Tuning a minibinder against a LysR substrate-binding domain

The starting design is a 76-residue minibinder with three helices at the interface. Its target is a LysR substrate-binding domain-containing protein from the Rhizobium/Agrobacterium group.

Target: MPALSEIGLAVEELHEQAATPSDLVRINCDANAAEQVLMPLLTRFMKLQLAMRFEIRSEGRLVDIAEGGFDCGVRATELVPSEMVAIPIGPDQQHIVVASPAYLDDAPPLTSLSDLLLHQCIQLRMASGSIYRWEFQRRGEDVVVATTGNLVVDQSRLLLAAALDGCGLAYVTRWMAADALADGRLRQVLAEWTPPYPGLCLYYPKHRHIGAGMREFLDFLRNAKGVQSAKD

Starting design: SIPYRFAVRQQLEQAIENGFSREEILEVFRENMLTLAEKHGADKEEIRKLAKYFLEDYSGYFDSDDLEEILEEIFD

Co-folded model of the target and the binder:
Amino acid sequence: MPALSEIGLAVEELHEQAATPSDLVRINCDANAAEQVLMPLLTRFMKLQLAMRFEIRSEGRLVDIAEGGFDCGVRATELVPSEMVAIPIGPDQQHIVVASPAYLDDAPPLTSLSDLLLHQCIQLRMASGSIYRWEFQRRGEDVVVATTGNLVVDQSRLLLAAALDGCGLAYVTRWMAADALADGRLRQVLAEWTPPYPGLCLYYPKHRHIGAGMREFLDFLRNAKGVQSAKD
Amino acid sequence: SIPYRFAVRQQLEQAIENGFSREEILEVFRENMLTLAEKHGADKEEIRKLAKYFLEDYSGYFDSDDLEEILEEIFD
Repeated sequence: MPALSEIGLAVEELHEQAATPSDLVRINCDANAAEQVLMPLLTRFMKLQLAMRFEIRSEGRLVDIAEGGFDCGVRATELVPSEMVAIPIGPDQQHIVVASPAYLDDAPPLTSLSDLLLHQCIQLRMASGSIYRWEFQRRGEDVVVATTGNLVVDQSRLLLAAALDGCGLAYVTRWMAADALADGRLRQVLAEWTPPYPGLCLYYPKHRHIGAGMREFLDFLRNAKGVQSAKD
Repeated sequence: SIPYRFAVRQQLEQAIENGFSREEILEVFRENMLTLAEKHGADKEEIRKLAKYFLEDYSGYFDSDDLEEILEEIFD
């Protein structure tokens, strides 16, 4: 059993003890996932590991983890290729329909999807140029609704702001609406049509060399299961 | 199928916001369809059905010919 593997391990231990720039972890993660899930975890981990450095980038090549200089990425669990290690890092995701009580008190009844045609539905213009169509699911039935409304915005934060101001119904993530739901500024409607779906994971190649900093971060993520439910 | 639609759309929108070319956006779409076929066992017709949903919203980036080429690359 050659000494080369033992020499490699000894070199890694010396490198790890030196607390060098090699303790930098580079993460490919879009801004919404970072704000919702990754940043709360990183903030807590960095208080425990003051020498660790992180770089979060929303780079264009989502497939470049192994080739792009990233140590790991964040992606919906269902889209992570089988050759990757995947660690769940957040709760199930959910889109929901919300509106302020003030809007709902003066609005027509809303008990079915067809009732959406009677409401002001705040429109989202996507980066593609298309207006986002609202997606619903109940009892195995999938329904896509092209809603209508007098207000079009191009960012989800503006959807939330408009709903808070009573401009109409908004289709947003539960995460974005969480505080307003908890304190009653927004109310969820059509809840039976918007079930949750699998959440996010951190992923990395199975056979990649893992430095000390990355290893400690991964251990933290595996042990942080309780904190991942804080916003739900 | 709805969970996959949310995840795929999010990645396409992020790629567009990051200034990806048409060809790069098509590659993001192709990779996700491949993962659905290989990891989740989706067959050709299931992927075609899901992908047609995206053709309406992303017609400026890919079309039905691109979709059929992707299906041929994955299954044929």

The binder's N-terminus and first helix run past the target's E135, M126 and D30. Its second helix covers the target loop around L79, and its third meets target R133. All structures and outcomes here are computer predictions, not measurements, and real binding may differ. Mutations always refer to the binder, and each variant is built on, and compared with, the best design so far.

1. Q11E and T35I change a glutamine that grazes target L62, R75 and L79 and a threonine resting on L79. The variant outperforms the start in silico, and both mutations are kept. E11 forms a salt bridge with target R75, while I35 covers L79 and P81. Charge pairing and added hydrophobic contact could each contribute.

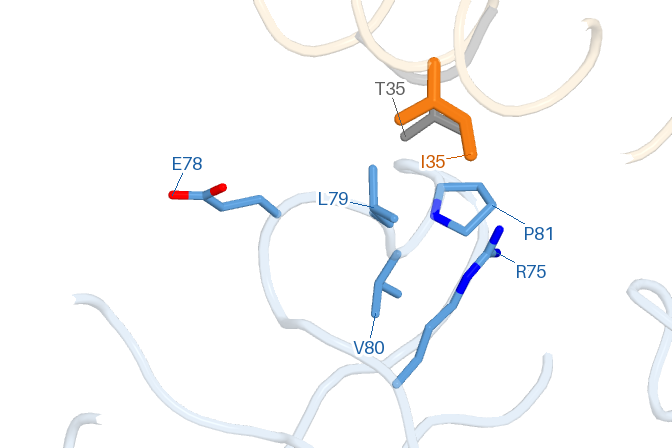
T35I beside target R75, L79 and P81, with the old side chain gray, the new one orange and target residues blue. Each close-up shows one of several predicted models, with close polar atoms joined by dashes; the text counts only contacts that most of the models share.

2. R5S replaces an arginine salt-bridged to target E135, and Q10N a glutamine that now has no steady partner. This pair outperforms in silico and is carried forward. S5 hydrogen-bonds to E135, and N10 brushes target D30. The binder's first two residues rearrange, making backbone hydrogen bonds to target E135, F136 and D142. A small residue at position 5 may leave them room to settle.

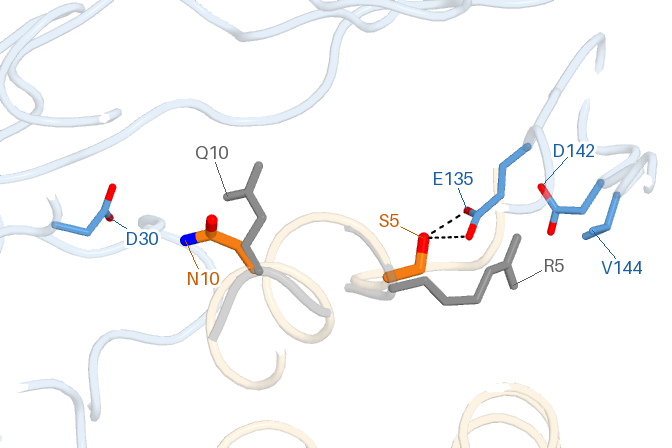
R5S and Q10N with target D30, E135, D142 and V144.

3. S5K alters the serine bonded to target E135, and N32T an asparagine that hydrogen-bonds to target R75 and touches L79. The result underperforms in silico and is set aside. K5 gains a salt bridge to E135, but the N-terminal backbone bonds disappear and T32 keeps only L79. Either loss could outweigh the new charge pair.

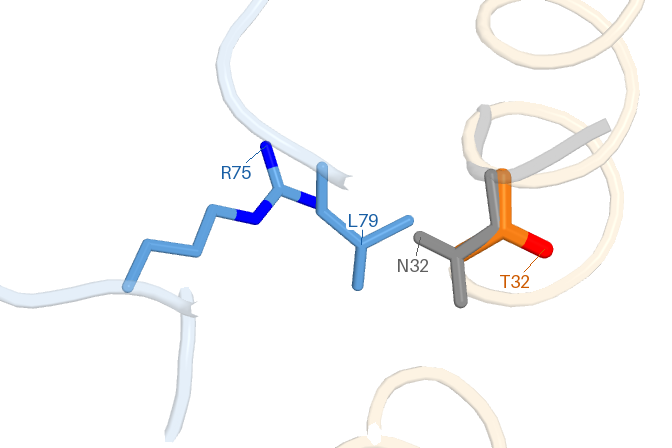
N32T near target R75 and L79.

4. S5R restores the arginine facing target E135, while F20I removes a ring lying against target G60 and L62. In silico, the variant underperforms. R5 pairs with target E135 and D142, yet the N-terminal bonds are lost again, and I20 only skims target R61. Extra salt bridges do not seem to compensate.

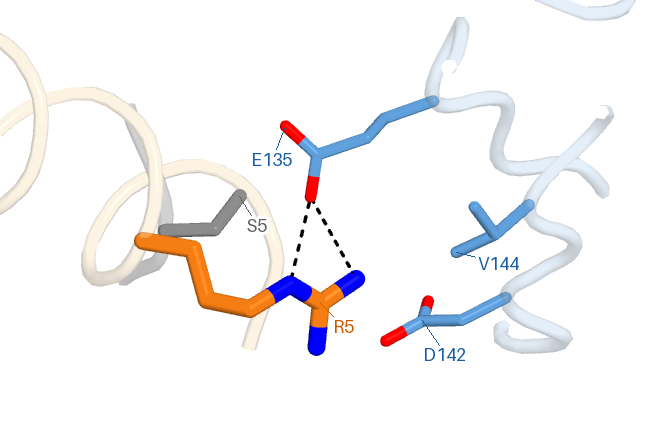
S5R with target E135, D142 and V144.

5. Q14Y changes a residue touching target D30, and L36H one at the fringe of target E78 and L79. This variant underperforms by a wide margin in silico. Y14 reaches target E59 and G60, hydrogen-bonding to the latter's backbone, while H36 has no stable partner. The N-terminus shifts too, but the contacts do not clearly explain so large a drop.

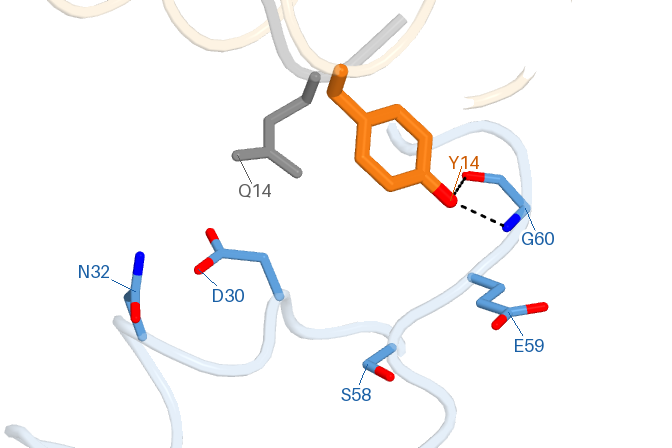
Q14Y among target D30, S58, E59 and G60.

6. E31Q and E56Q neutralize glutamates salt-bridged to the target, E31 to R61 and R75, and E56 to R133. The variant performs about the same in silico and is not adopted. Q31 loses its contacts, whereas Q56 hydrogen-bonds to R133. Neither charge appears essential.

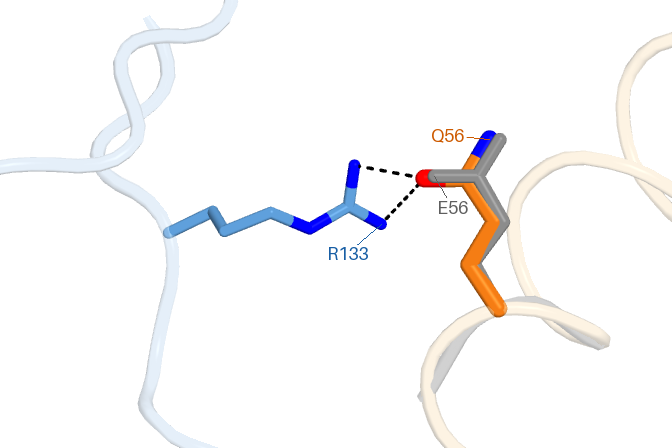
E56Q next to target R133.

7. I2T replaces an isoleucine nestled against target E135 and V144. R9E reverses an arginine that lies along target M126 and Y132 and pairs with E135. Together they underperform in silico. T2 makes no lasting contact and E9 retains only Y132, so lost packing and a lost salt bridge are both plausible causes.

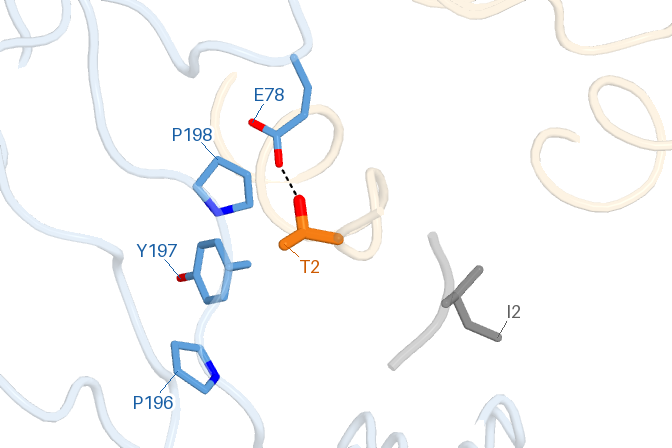
I2T, with the old binder laid onto the new pose, near target E78, P196, Y197 and P198.

8. E24M and V28W change two residues in contact with target L62. The pair underperforms in silico. W28 still meets L62, M24 hardly does, and the N-terminal backbone bonds are gone. More hydrophobic bulk here seems to buy little.

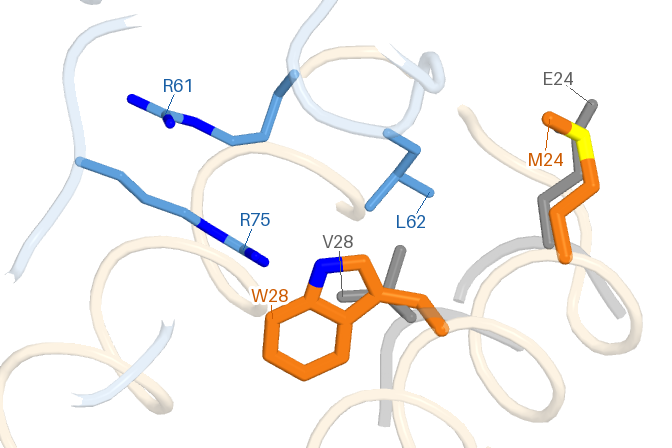
V28W and E24M around target R61, L62 and R75.

9. Y53K replaces a tyrosine contacting target R133, E135 and V144. D57A trims an aspartate that touches target M126, bonds to S128 and S130, and pairs with R133. In silico, this combination underperforms. K53 makes only a salt bridge to E135, and A57 keeps just a backbone bond to S130, probably loosening the third helix's hold.

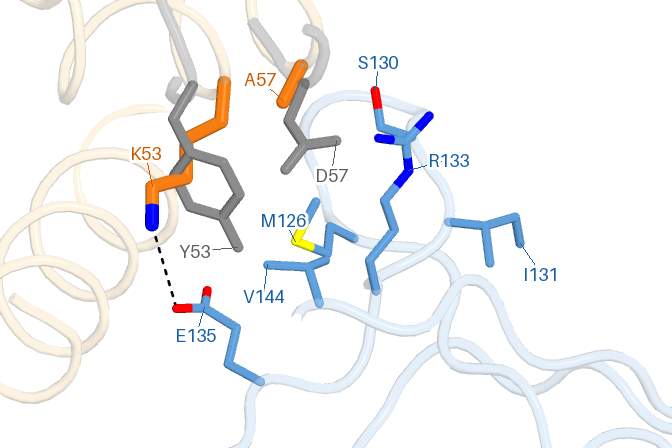
D57A and Y53K with target M126, S130, R133, E135 and V144.

10. R9I removes the arginine paired with target E135, and I35Y enlarges the residue over target L79 and P81. The variant underperforms badly in silico. Y35 keeps its neighbors and adds target R75, but I9 touches only Y132 there. The loss of the arginine's charge and reach is a likely cause, though the tyrosine may contribute.

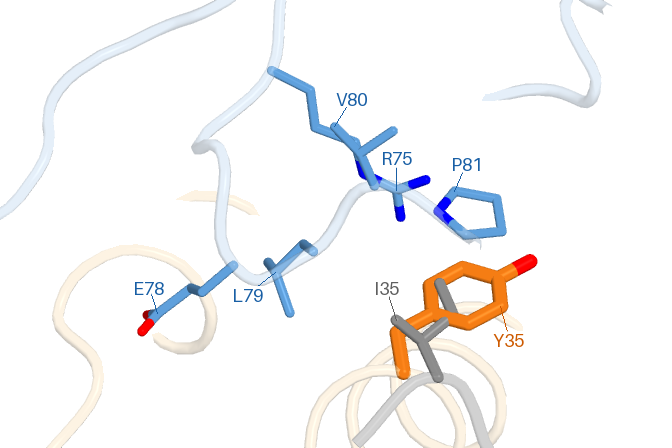
I35Y beside target R75, L79 and P81.

11. R9E again reverses the charge facing target E135, now with E24G, which removes a side chain touching target L62. A large underperformance follows in silico. E9 still contacts target M126 and Y132 but sits close to E135, where like charges should repel. G24 loses contact and may also weaken its helix.

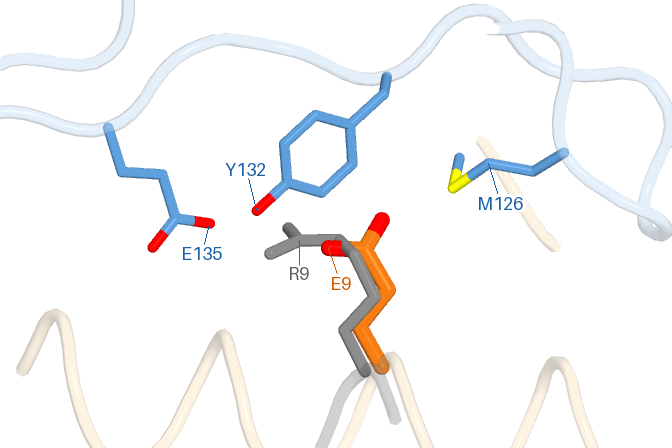
R9E with target M126, Y132 and E135.

12. I2L reshapes the residue against target E135 and V144, and S5R lengthens the one bonded to E135. The design underperforms in silico. R5 again pairs with target E135 and D142, but L2 misses V144 and the N-terminal backbone bonds vanish. This fits the idea that a long residue at position 5 unsettles the terminus.

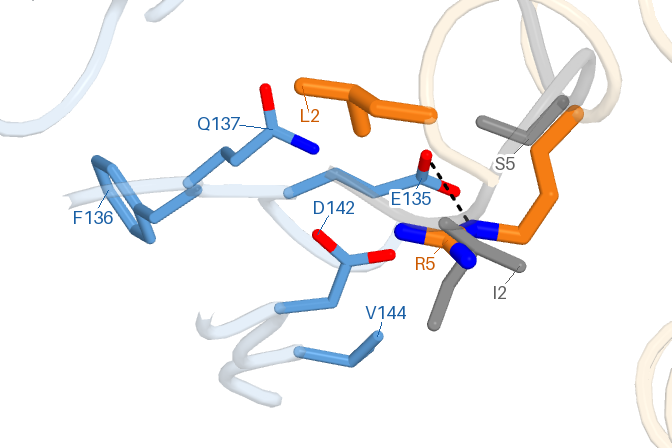
I2L and S5R with target E135, F136, D142 and V144.

13. S5Q and R9E change two side chains that both bond to target E135. This variant heavily underperforms in silico. Q5 scarcely reaches E135, and E9 puts a negative charge beside it. Two favorable interactions seem to have been traded for a repulsion.

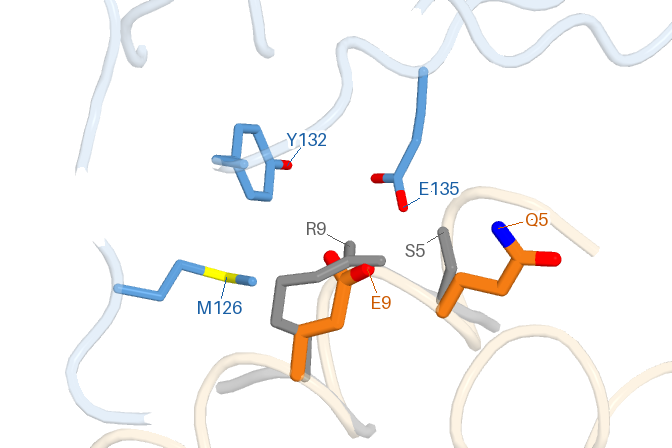
R9E and S5Q near target M126, Y132 and E135.

14. F6G removes a ring set among target H95, Y171 and Y197, and E31L a glutamate paired with target R61 and R75. The pair underperforms in silico. G6 only grazes target E135, and L31 has no steady contact. Since position 31 lost its contacts at no clear cost in variant 6, the missing ring is the likelier cause.

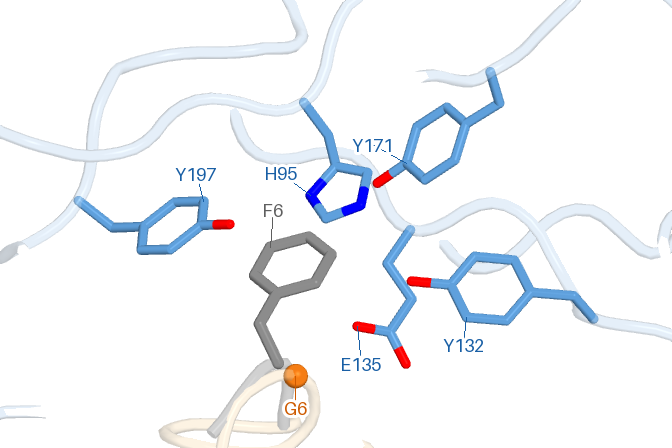
F6G with target H95, Y171 and Y197.

15. I2L revisits the residue against target E135 and V144, while E11Y replaces the glutamate that pairs with target R75 and touches R61 and L79. In silico, the result underperforms. L2 spreads over target E135, F136, Q137 and P195, and Y11 contacts R75 and L79 and bonds to A76's backbone. These gains apparently cannot replace the salt bridge and N-terminal bonds.

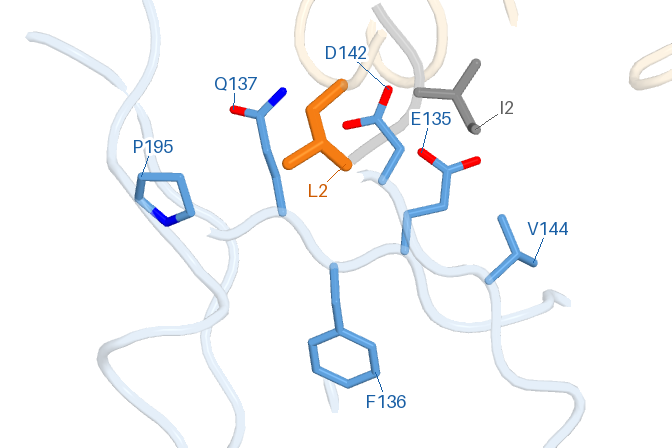
I2L among target E135, F136, Q137 and P195.

16. E11D shortens the partner of target R75, and D57A again removes the aspartate paired with target R133. The variant underperforms sharply in silico. D11 keeps its salt bridge but loses target L79, while A57 retains only the bond to target S130. Both variants carrying D57A fall behind, suggesting that the aspartate matters, although neither isolates it.

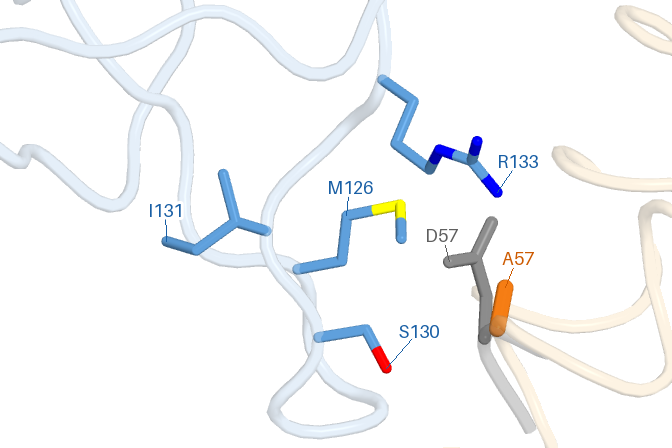
D57A with target M126, S130 and R133.

17. E56K reverses the charge paired with target R133, and Y58S shrinks a tyrosine resting on target S128. In silico, this design underperforms by a long way. K56 sits near the like-charged R133, and the binder's S58 has no stable contact. Glutamine was tolerated at position 56, so repulsion is a plausible cause, alongside the lost ring.

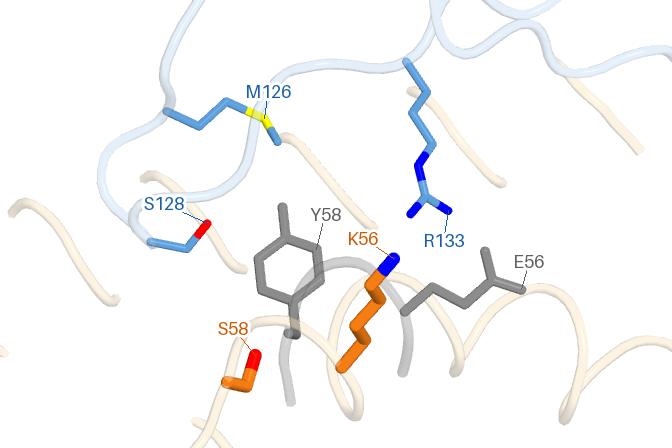
E56K and Y58S near target M126, S128 and R133.

The overall best is variant 2, which carries R5S, Q10N, Q11E and T35I. It far outperforms the starting design in silico, and its interface is predicted with confidence.

Final design: SIPYSFAVRNELEQAIENGFSREEILEVFRENMLILAEKHGADKEEIRKLAKYFLEDYSGYFDSDDLEEILEEIFD

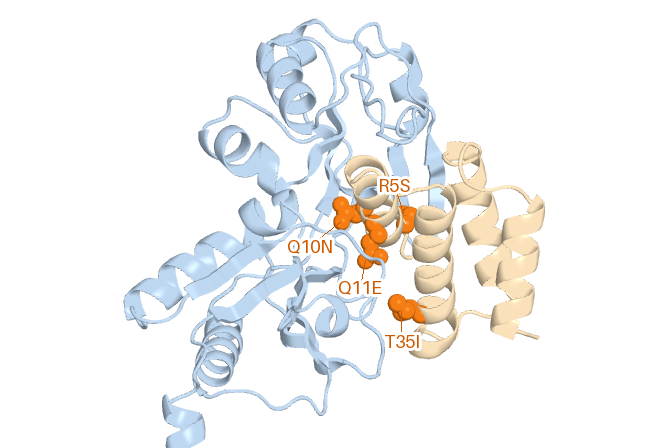
The final complex, with the target pale blue, the binder pale orange and side chains that differ from the start as orange spheres.

What does this target want? Because mutations came in pairs, each position's role is an inference. Around target E135, the predictions favor a small polar serine at binder position 5, arginine at 9 and isoleucine at 2, with the N-terminal backbone bonded to target E135, F136 and D142. Those bonds look fragile, since even distant mutations disrupt them.

Elsewhere, the predictions favor an aromatic ring at binder position 6 against target H95, Y171 and Y197, glutamate at 11 for target R75, and isoleucine at 35 over target L79 and P81. On the third helix, they favor tyrosine at 53 and aspartate at 57 around target R133, while position 56 can be acidic or neutral and polar.

The changes to avoid, by these predictions, are a long side chain at binder position 5, negative charge at 9, positive charge at 56, and extra bulk at 14, 28 or 35. A new salt bridge or a bigger side chain is not in itself a predicted gain.